# Reading a minibinder's interface with an archaeal glutaredoxin

A methionine on a helix offers a flexible, nonpolar landmark at a binding site otherwise built mostly from loops. It belongs to the target, a glutaredoxin from Euryarchaeota, against which a 76-residue minibinder was edited one position at a time. All structures and binding effects described here were computed, and none was tested experimentally.

Target sequence: MAVKILSFYQDGCMGCLEQDPINDQIEEALSVTIESIDAKSSPEYISEYKLRVTPTTVIISDGAVVEKFEGVLHREEFEELVKKYL

Starting binder: GSNGRYVQDYWFEDGNELIMHIIFEGERAYIIYIFKDKNGKIEKLDEIELLAYDFSPSTDQRAMRKFERLAKELEQ

Backbone model:
Amino acid sequence: MAVKILSFYQDGCMGCLEQDPINDQIEEALSVTIESIDAKSSPEYISEYKLRVTPTTVIISDGAVVEKFEGVLHREEFEELVKKYL
Amino acid sequence: GSNGRYVQDYWFEDGNELIMHIIFEGERAYIIYIFKDKNGKIEKLDEIELLAYDFSPSTDQRAMRKFERLAKELEQ
């Protein structure tokens, strides 16, 4: 079972600044890797994941998108979402 | 690093965008709301000028609330 976590951001995004330390905490607490992707630098992902805002967190389990969360995803909920697929 | 600029985009499914810029310049702050259509044509929807001392983008949710309201109105 493979879990992949994508965190879409853009420079200057206030919510993204708030999300950064939360992502670090999740990586440490759950021993997972979060891939940070600049939505402006990789605009093909906007269409692929139907992104509307940053930050947006996408969780992929066994190659399928299982969660898409728009906005700041706080630690407790983030942990719960990731644990569902571990 | 933001260099006194903050940005938030909203990407509509049809390729249009709503953009909010917050710019700190000297003792002033500017909150600018921009609509960009899928062809790149830009329209400024609003601009709010404040004293920089009186505005904190990290704690004042009024700019983001207006941004979200505009995005919902434009999606209709």
């Amino acid at each position: 079972m493979a879990v992949k976590i994508l965190s879409f951001y853009q420079d200057g995004c206030m919510g993204c600044l708030e999300q950064d330390p939360i992502n670090d905490q999740i990586e440490e607490a759950l021993s997972v890797t979060i891939e940070s992707i600049d939505a402006k630098s990789s605009p093909e992902y906007i269409s692929e994941y139907k992104l509307r805002v940053t930050p947006t967190t996408v969780i992929i389990s066994d190659g399928a998108v299982v969660e898409k969360f728009e906005g700041v995803l706080h630690r407790e909920e983030f942990e719960e979402l990731v644990k569902k697929y571990l | 690093g933001s260099n006194g600029r903050y940005v938030q985009d909203y990407w509509f499914e049809d390729g249009n965008e709503l953009i909010m810029h917050i710019i700190f310049e000297g003792e002033r702050a500017y909150i600018i709301y921009i609509f960009k259509d899928k062809n790149g044509k830009i329209e400024k929807l609003d601009e709010i000028e404040l004293l920089a001392y009186d505005f904190s983008p990290s704690t004042d949710q009024r700019a983001m609330r207006k941004f979200e309201r505009l995005a919902k109105e434009l999606e209709q």

In the starting model, the binder's first strand supplied most of the interface. Binder V7 made a backbone hydrogen bond with target G12, and binder Q8 bonded to the backbone of target T54. Binder D9 engaged target Q10 and K40, while binder Y10 lay against target R52 and V53. Binder W11 nestled among target A39, I46, L51, R52, V53 and T54, its backbone paired with that of R52. The methionine, target M14, touched binder Y6, I22 and P57, and binder E75 formed a salt bridge with target R52.

A script chose the edits, all of them in the binder. Each was made on the best design so far, called the reference, and judged against it.

## The first strand and the target's loops

Round 1 made the edit Q8→W, which was predicted to be severely damaging. The glutamine had hydrogen-bonded to the backbone of target T54, and with tryptophan the binder could not be placed reliably. A backbone group demands a partner at the proper distance and angle, so a bulky, rigid ring was probably a poor substitute for a slender amide. The starting design remained the reference.

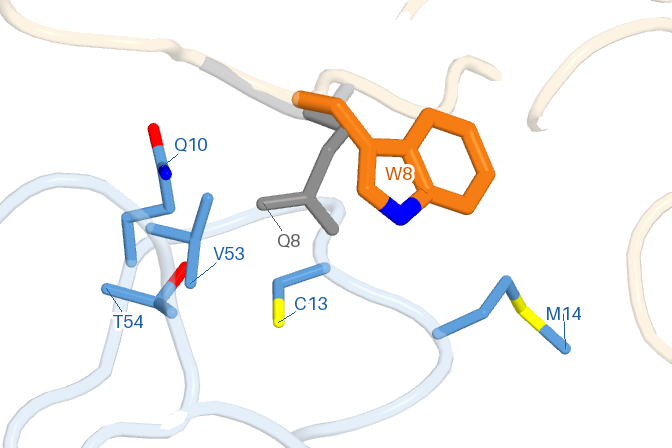
Binder Q8→W beside target Q10, C13, M14, V53 and T54, with the old side chain in gray, the new one in orange and target residues in blue. Here and below, any dashes link polar atoms that lie close in one sampled model; the text follows the consensus of the predictions, so the two can differ.

In round 2, Y6→S was predicted to impair binding and was discarded. The tyrosine had rested on target M14, whereas the serine variant had no trustworthy bound arrangement. Methionine favors nonpolar neighbours, and a small polar side chain presumably offered it too little surface.

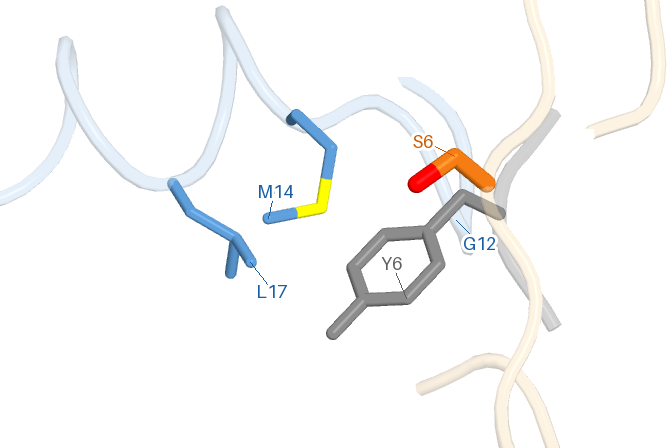
Binder Y6→S with target G12, M14 and L17.

With D9→S in round 3, the modelled interface improved. The aspartate had leaned on target Q10, hydrogen-bonded to it and formed a salt bridge with target K40. Serine kept a hydrogen bond to Q10 and added one involving the backbone, while binder E17, on the second strand, took over the pairing with K40.

Some contacts disappeared: binder V7 no longer packed against target G12, binder Y10 lost its hydrogen bond to target R52, and binder I22 left target M14. The smaller residue may have let the strand settle better at Q10 while the lysine still had an acidic partner. This design became the reference.

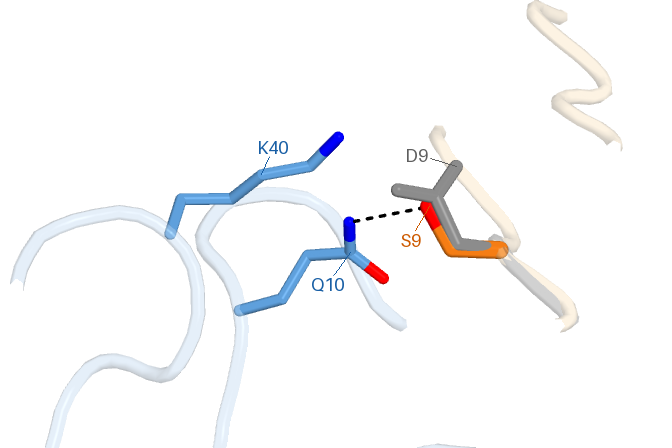
Binder D9→S near target Q10 and K40.

Round 4 tried Y6→I, and the edit was predicted to be advantageous. Isoleucine lay against target M14 just as tyrosine had, so the contacts alone did not explain the gain. Its branched, nonpolar side chain suits a strand and may have fitted the methionine better. Together with the serine result, this suggested that the position needed hydrophobic surface, though not necessarily a ring. I6 was carried forward alongside S9.

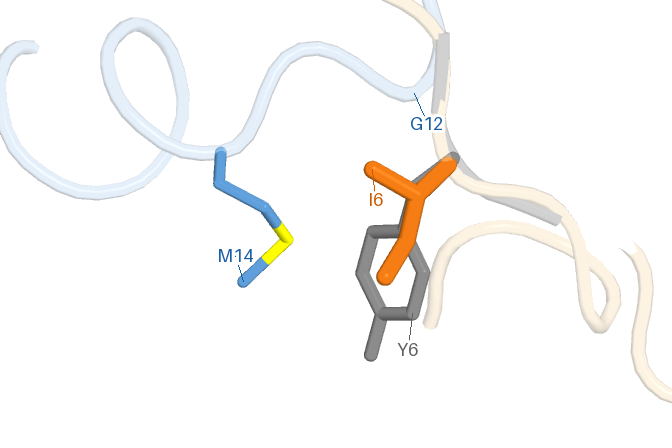
Binder Y6→I next to target G12 and M14.

After S9→T in round 5, the modelled interface deteriorated sharply. Threonine preserved the hydrogen bond to target Q10, but the salt bridge between binder E17 and target K40 vanished. The added methyl group may have disturbed the local geometry enough to separate that pair. The reference kept its serine.

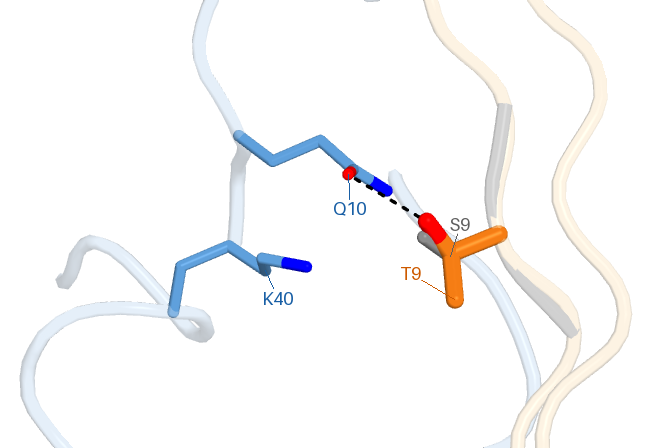
Binder S9→T with target Q10 and K40.

## The aromatic pair beside target R52

Round 6 introduced Y10→D, which was predicted to impair binding greatly. Tyrosine had covered target R52 and V53, and the aspartate variant yielded no dependable pose. An acid beside an arginine can look attractive, but arginine also has a hydrocarbon stem and a flat face, and valine is nonpolar. Losing the ring's broad contact probably outweighed any charge attraction, and Y10 stayed.

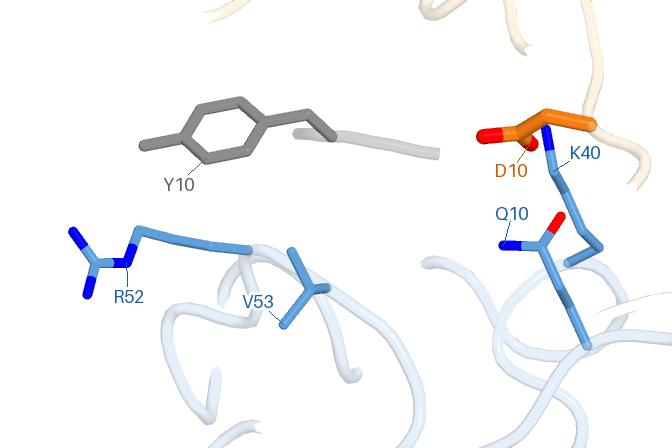
Binder Y10→D, laid onto the earlier design's pose, with target Q10, K40, R52 and V53.

The neighbouring edit W11→V, in round 7, was predicted to be highly damaging. Tryptophan had filled the pocket lined by target A39, I46 and L51 through T54. With valine, the model could not settle on a binding mode. Although hydrophobic, valine was probably far too short to span that pocket, and the edit was dropped.

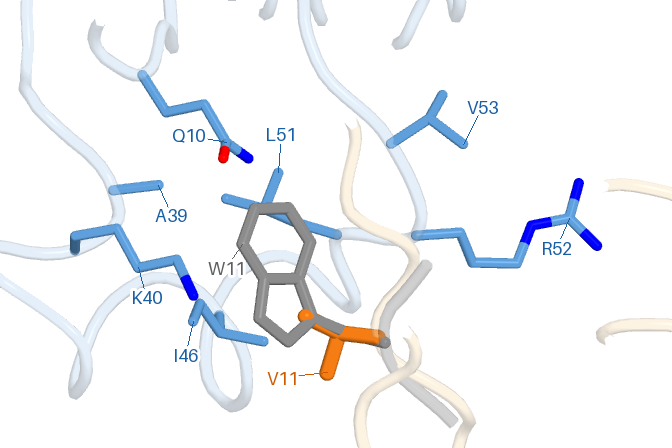
Binder W11→V, superimposed on the earlier pose, among target residues including A39, I46, L51 and R52.

Round 8 tested W11→H, and predicted binding suffered heavily. No reliable complex emerged in place of the tryptophan's extensive packing. Histidine is aromatic, but it is smaller and more polar, which likely made it a poor match for target I46, L51 and V53. The reference was unchanged.

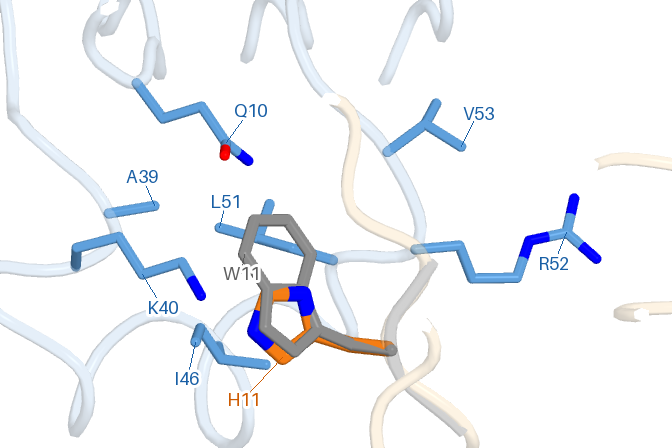
Binder W11→H, overlaid on the earlier pose, with target residues including A39, I46, L51 and V53.

## The binder's helix and target M14

In round 9, D60→Y on the binder's helix was predicted to improve binding. The aspartate had made no lasting contact with the target, whereas tyrosine reached target M14. Aromatic rings associate favorably with methionine's sulfur and methyl group, so the gain plausibly came from extending the nonpolar patch that included binder I6. Y60 joined I6 and S9 in the new reference.

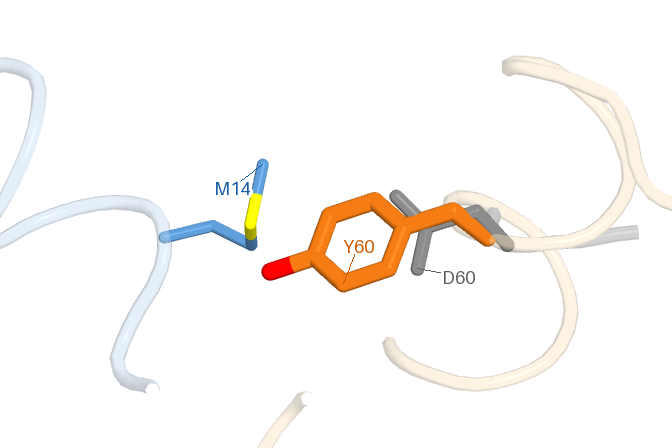
Binder D60→Y beside target M14.

Round 10 followed with Y60→N, and the modelled interface deteriorated. Asparagine gave up the contact with target M14 and found no steady replacement. Because it is neutral, this comparison suggested that tyrosine had contributed through its ring, beyond simply removing the aspartate's charge. Y60 was retained.

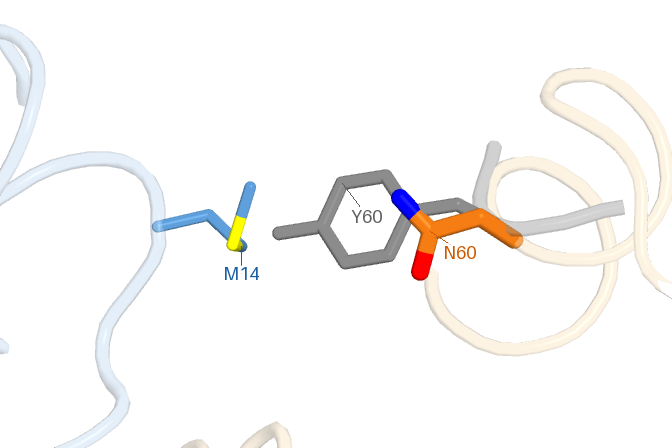
Binder Y60→N beside target M14.

## The pocket around target I46

The edit in round 11, W11→F, was predicted to be damaging. Phenylalanine preserved the backbone hydrogen bond with target R52 and still touched target A39, I46, L51 and R52. It gained target K40 but lost V53 and T54, and binder K36 came close to the like-charged target K40. Incomplete filling of the pocket and charge repulsion may both have contributed. The setback was milder than those with valine or histidine, consistent with a preference for a large, mostly nonpolar ring, and W11 stayed.

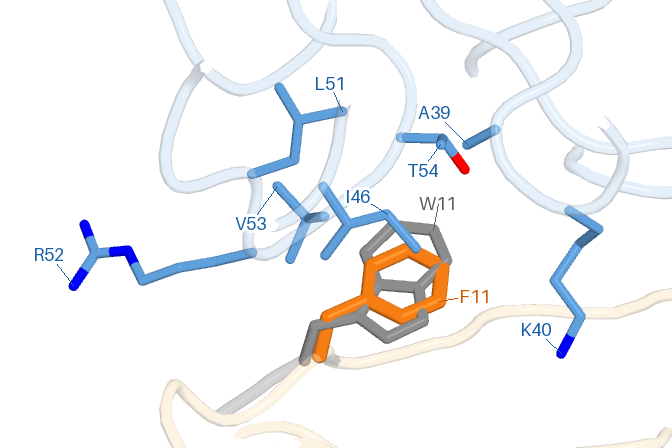
Binder W11→F among target A39, K40, I46, L51, R52, V53 and T54.

## The binder's N-terminal end

Round 12 made the edit R5→K, which was predicted to be tolerated, with no clear gain or loss. Both side chains, early in the first strand, only grazed target G12. Exchanging one long, positive residue for another apparently mattered little at this edge, and the reference kept R5.

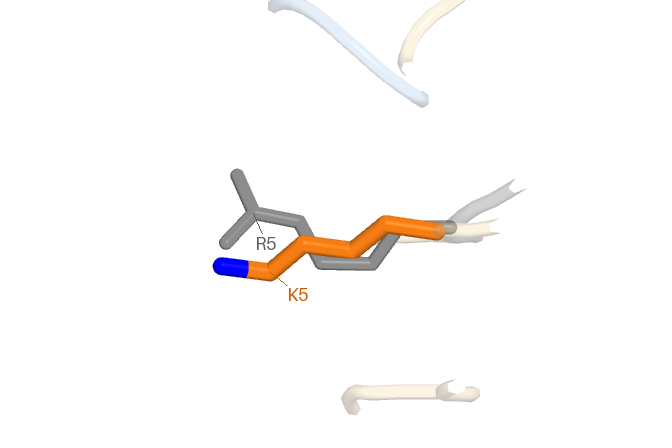
Binder R5→K, with no target residue near enough to be drawn.

G1→Y in round 13 left the modelled interface essentially unchanged. Neither residue in this terminal loop held a persistent contact with the target. An extra ring probably offered little without a surface to rest on, and the edit was not adopted.

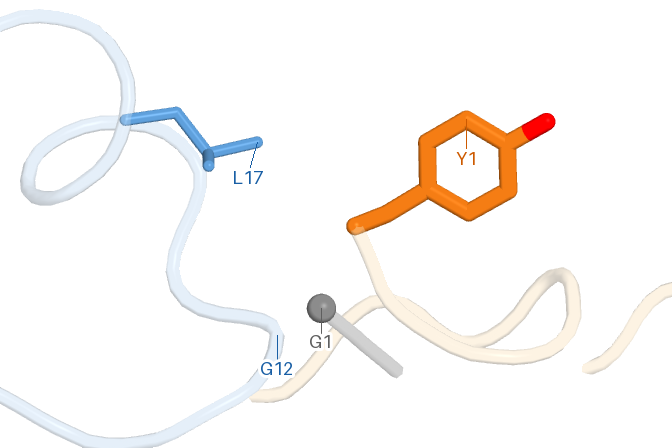
Binder G1→Y, with the old binder laid onto the new pose, shown with target G12 and L17.

## Across the binder's strands

Round 14 reversed a charge on the second strand with E17→R, and the predicted damage was large. The glutamate had formed a salt bridge with target K40, and the arginine variant could not be positioned with confidence. The likely cause was that an attraction had been replaced by repulsion between positive groups. E17 remained.

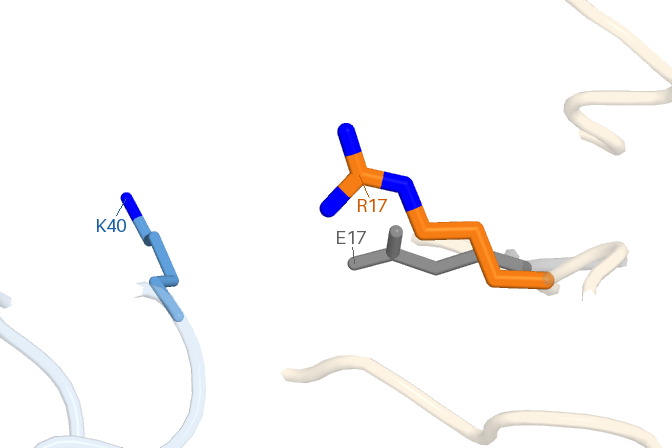
Binder E17→R near target K40.

In round 15, L51→K on the binder's fourth strand was predicted to be neutral for binding. Neither leucine nor lysine engaged the target steadily, which probably explained why such a different side chain had so little effect. The reference kept its leucine.

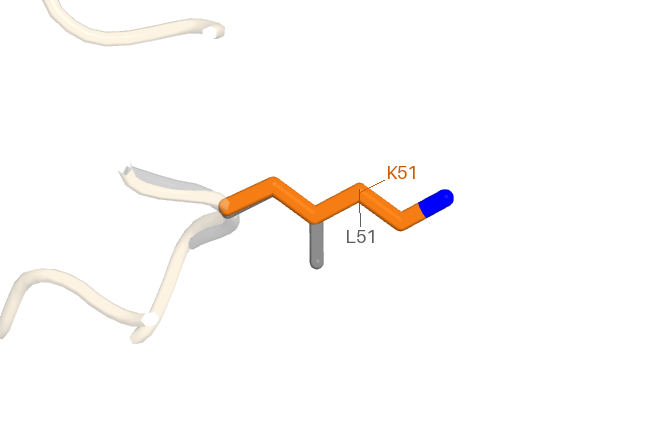
Binder L51→K, with no target residue within drawing range.

Round 16 returned to the first strand with Y10→I, and the modelled interface deteriorated markedly. Where tyrosine had lain against target R52 and V53, isoleucine hardly reached them. The backbone hydrogen bond with target G12 also passed from binder V7 to I6, which left target M14 for target Q10. Binder R5 moved onto M14, and binder Q8 lost its bond to target T54.

This pattern suggested that part of the strand had slipped by one residue. The tyrosine ring may therefore have helped hold the strand in register, something hydrophobicity alone did not achieve. The edit was rejected.

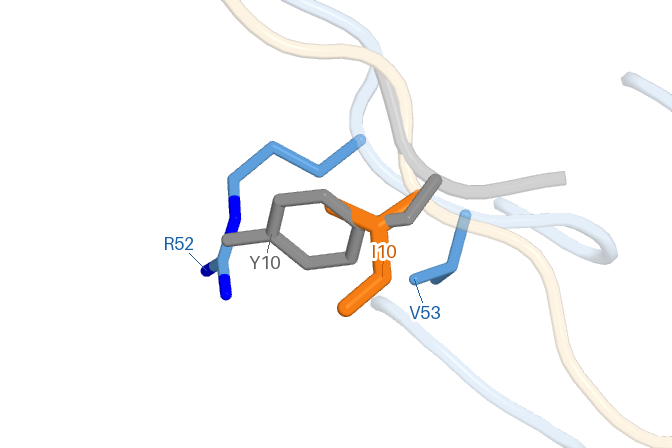
Binder Y10→I with target R52 and V53.

Round 17 repeated S9→T, now on the reference containing Y60, and it was predicted to impair binding, though less severely than before. Threonine kept a hydrogen bond to target Q10 but lacked the backbone bond that serine made in this reference. Binder E17 again parted from target K40, strengthening the inference that position 9 influenced this salt bridge. S9 was kept.

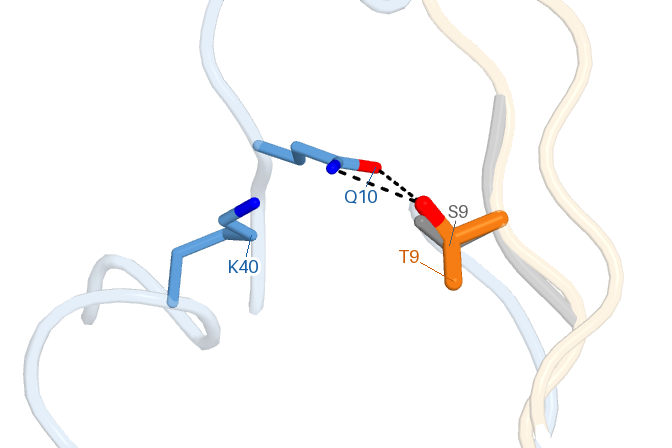
Binder S9→T in the Y60 design, with target Q10 and K40.

E17→D, in round 18, was predicted to be strongly damaging. Glutamate had reached target K40, but aspartate, with the same charge and one less methylene group, gave no credible bound pose. Read alongside the arginine result, this suggested that the salt bridge required both a negative charge and sufficient reach. The glutamate stayed.

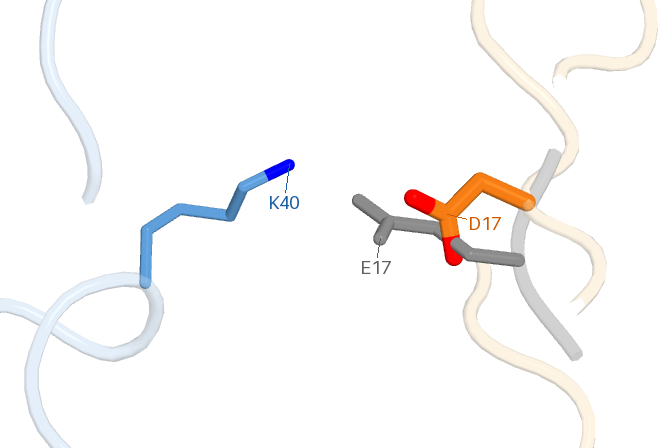
Binder E17→D near target K40.

## The interface as a whole

The best design was the reference established in round 9, carrying Y6→I, D9→S and D60→Y. It was predicted to be a large improvement on the starting binder, and its interface was modelled with confidence.

Final binder: GSNGRIVQSYWFEDGNELIMHIIFEGERAYIIYIFKDKNGKIEKLDEIELLAYDFSPSTYQRAMRKFERLAKELEQ

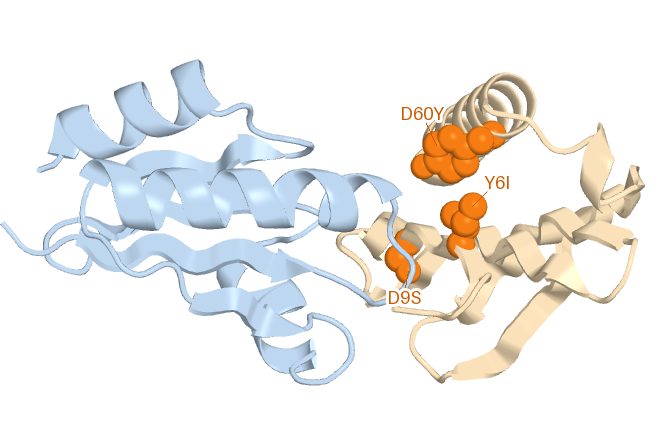
The final complex, with the target in pale blue, the binder in pale orange and the side chains that differ from the start as orange spheres.

For this target, the predictions favored a binder strand held by backbone hydrogen bonds from position 7 to target G12 and from position 11 to target R52. Along that strand, they preferred tryptophan at 11 for the pocket around target I46, tyrosine at 10 across target R52 and V53, glutamine at 8 for the backbone of target T54, and a small serine at 9 beside target Q10. Target M14 was best served by nonpolar surface from binder I6 and Y60, and target K40 by the long acidic side chain of binder E17.

The predictions argued against smaller residues at binder position 11, removing the ring at 10, a bulky ring at 8, threonine at 9, small polar residues at 6 or 60, and shortening or reversing the charge at 17. The edits tried at positions 1, 5 and 51 made little difference, whereas at the interface even a single added or missing carbon could greatly impair predicted binding.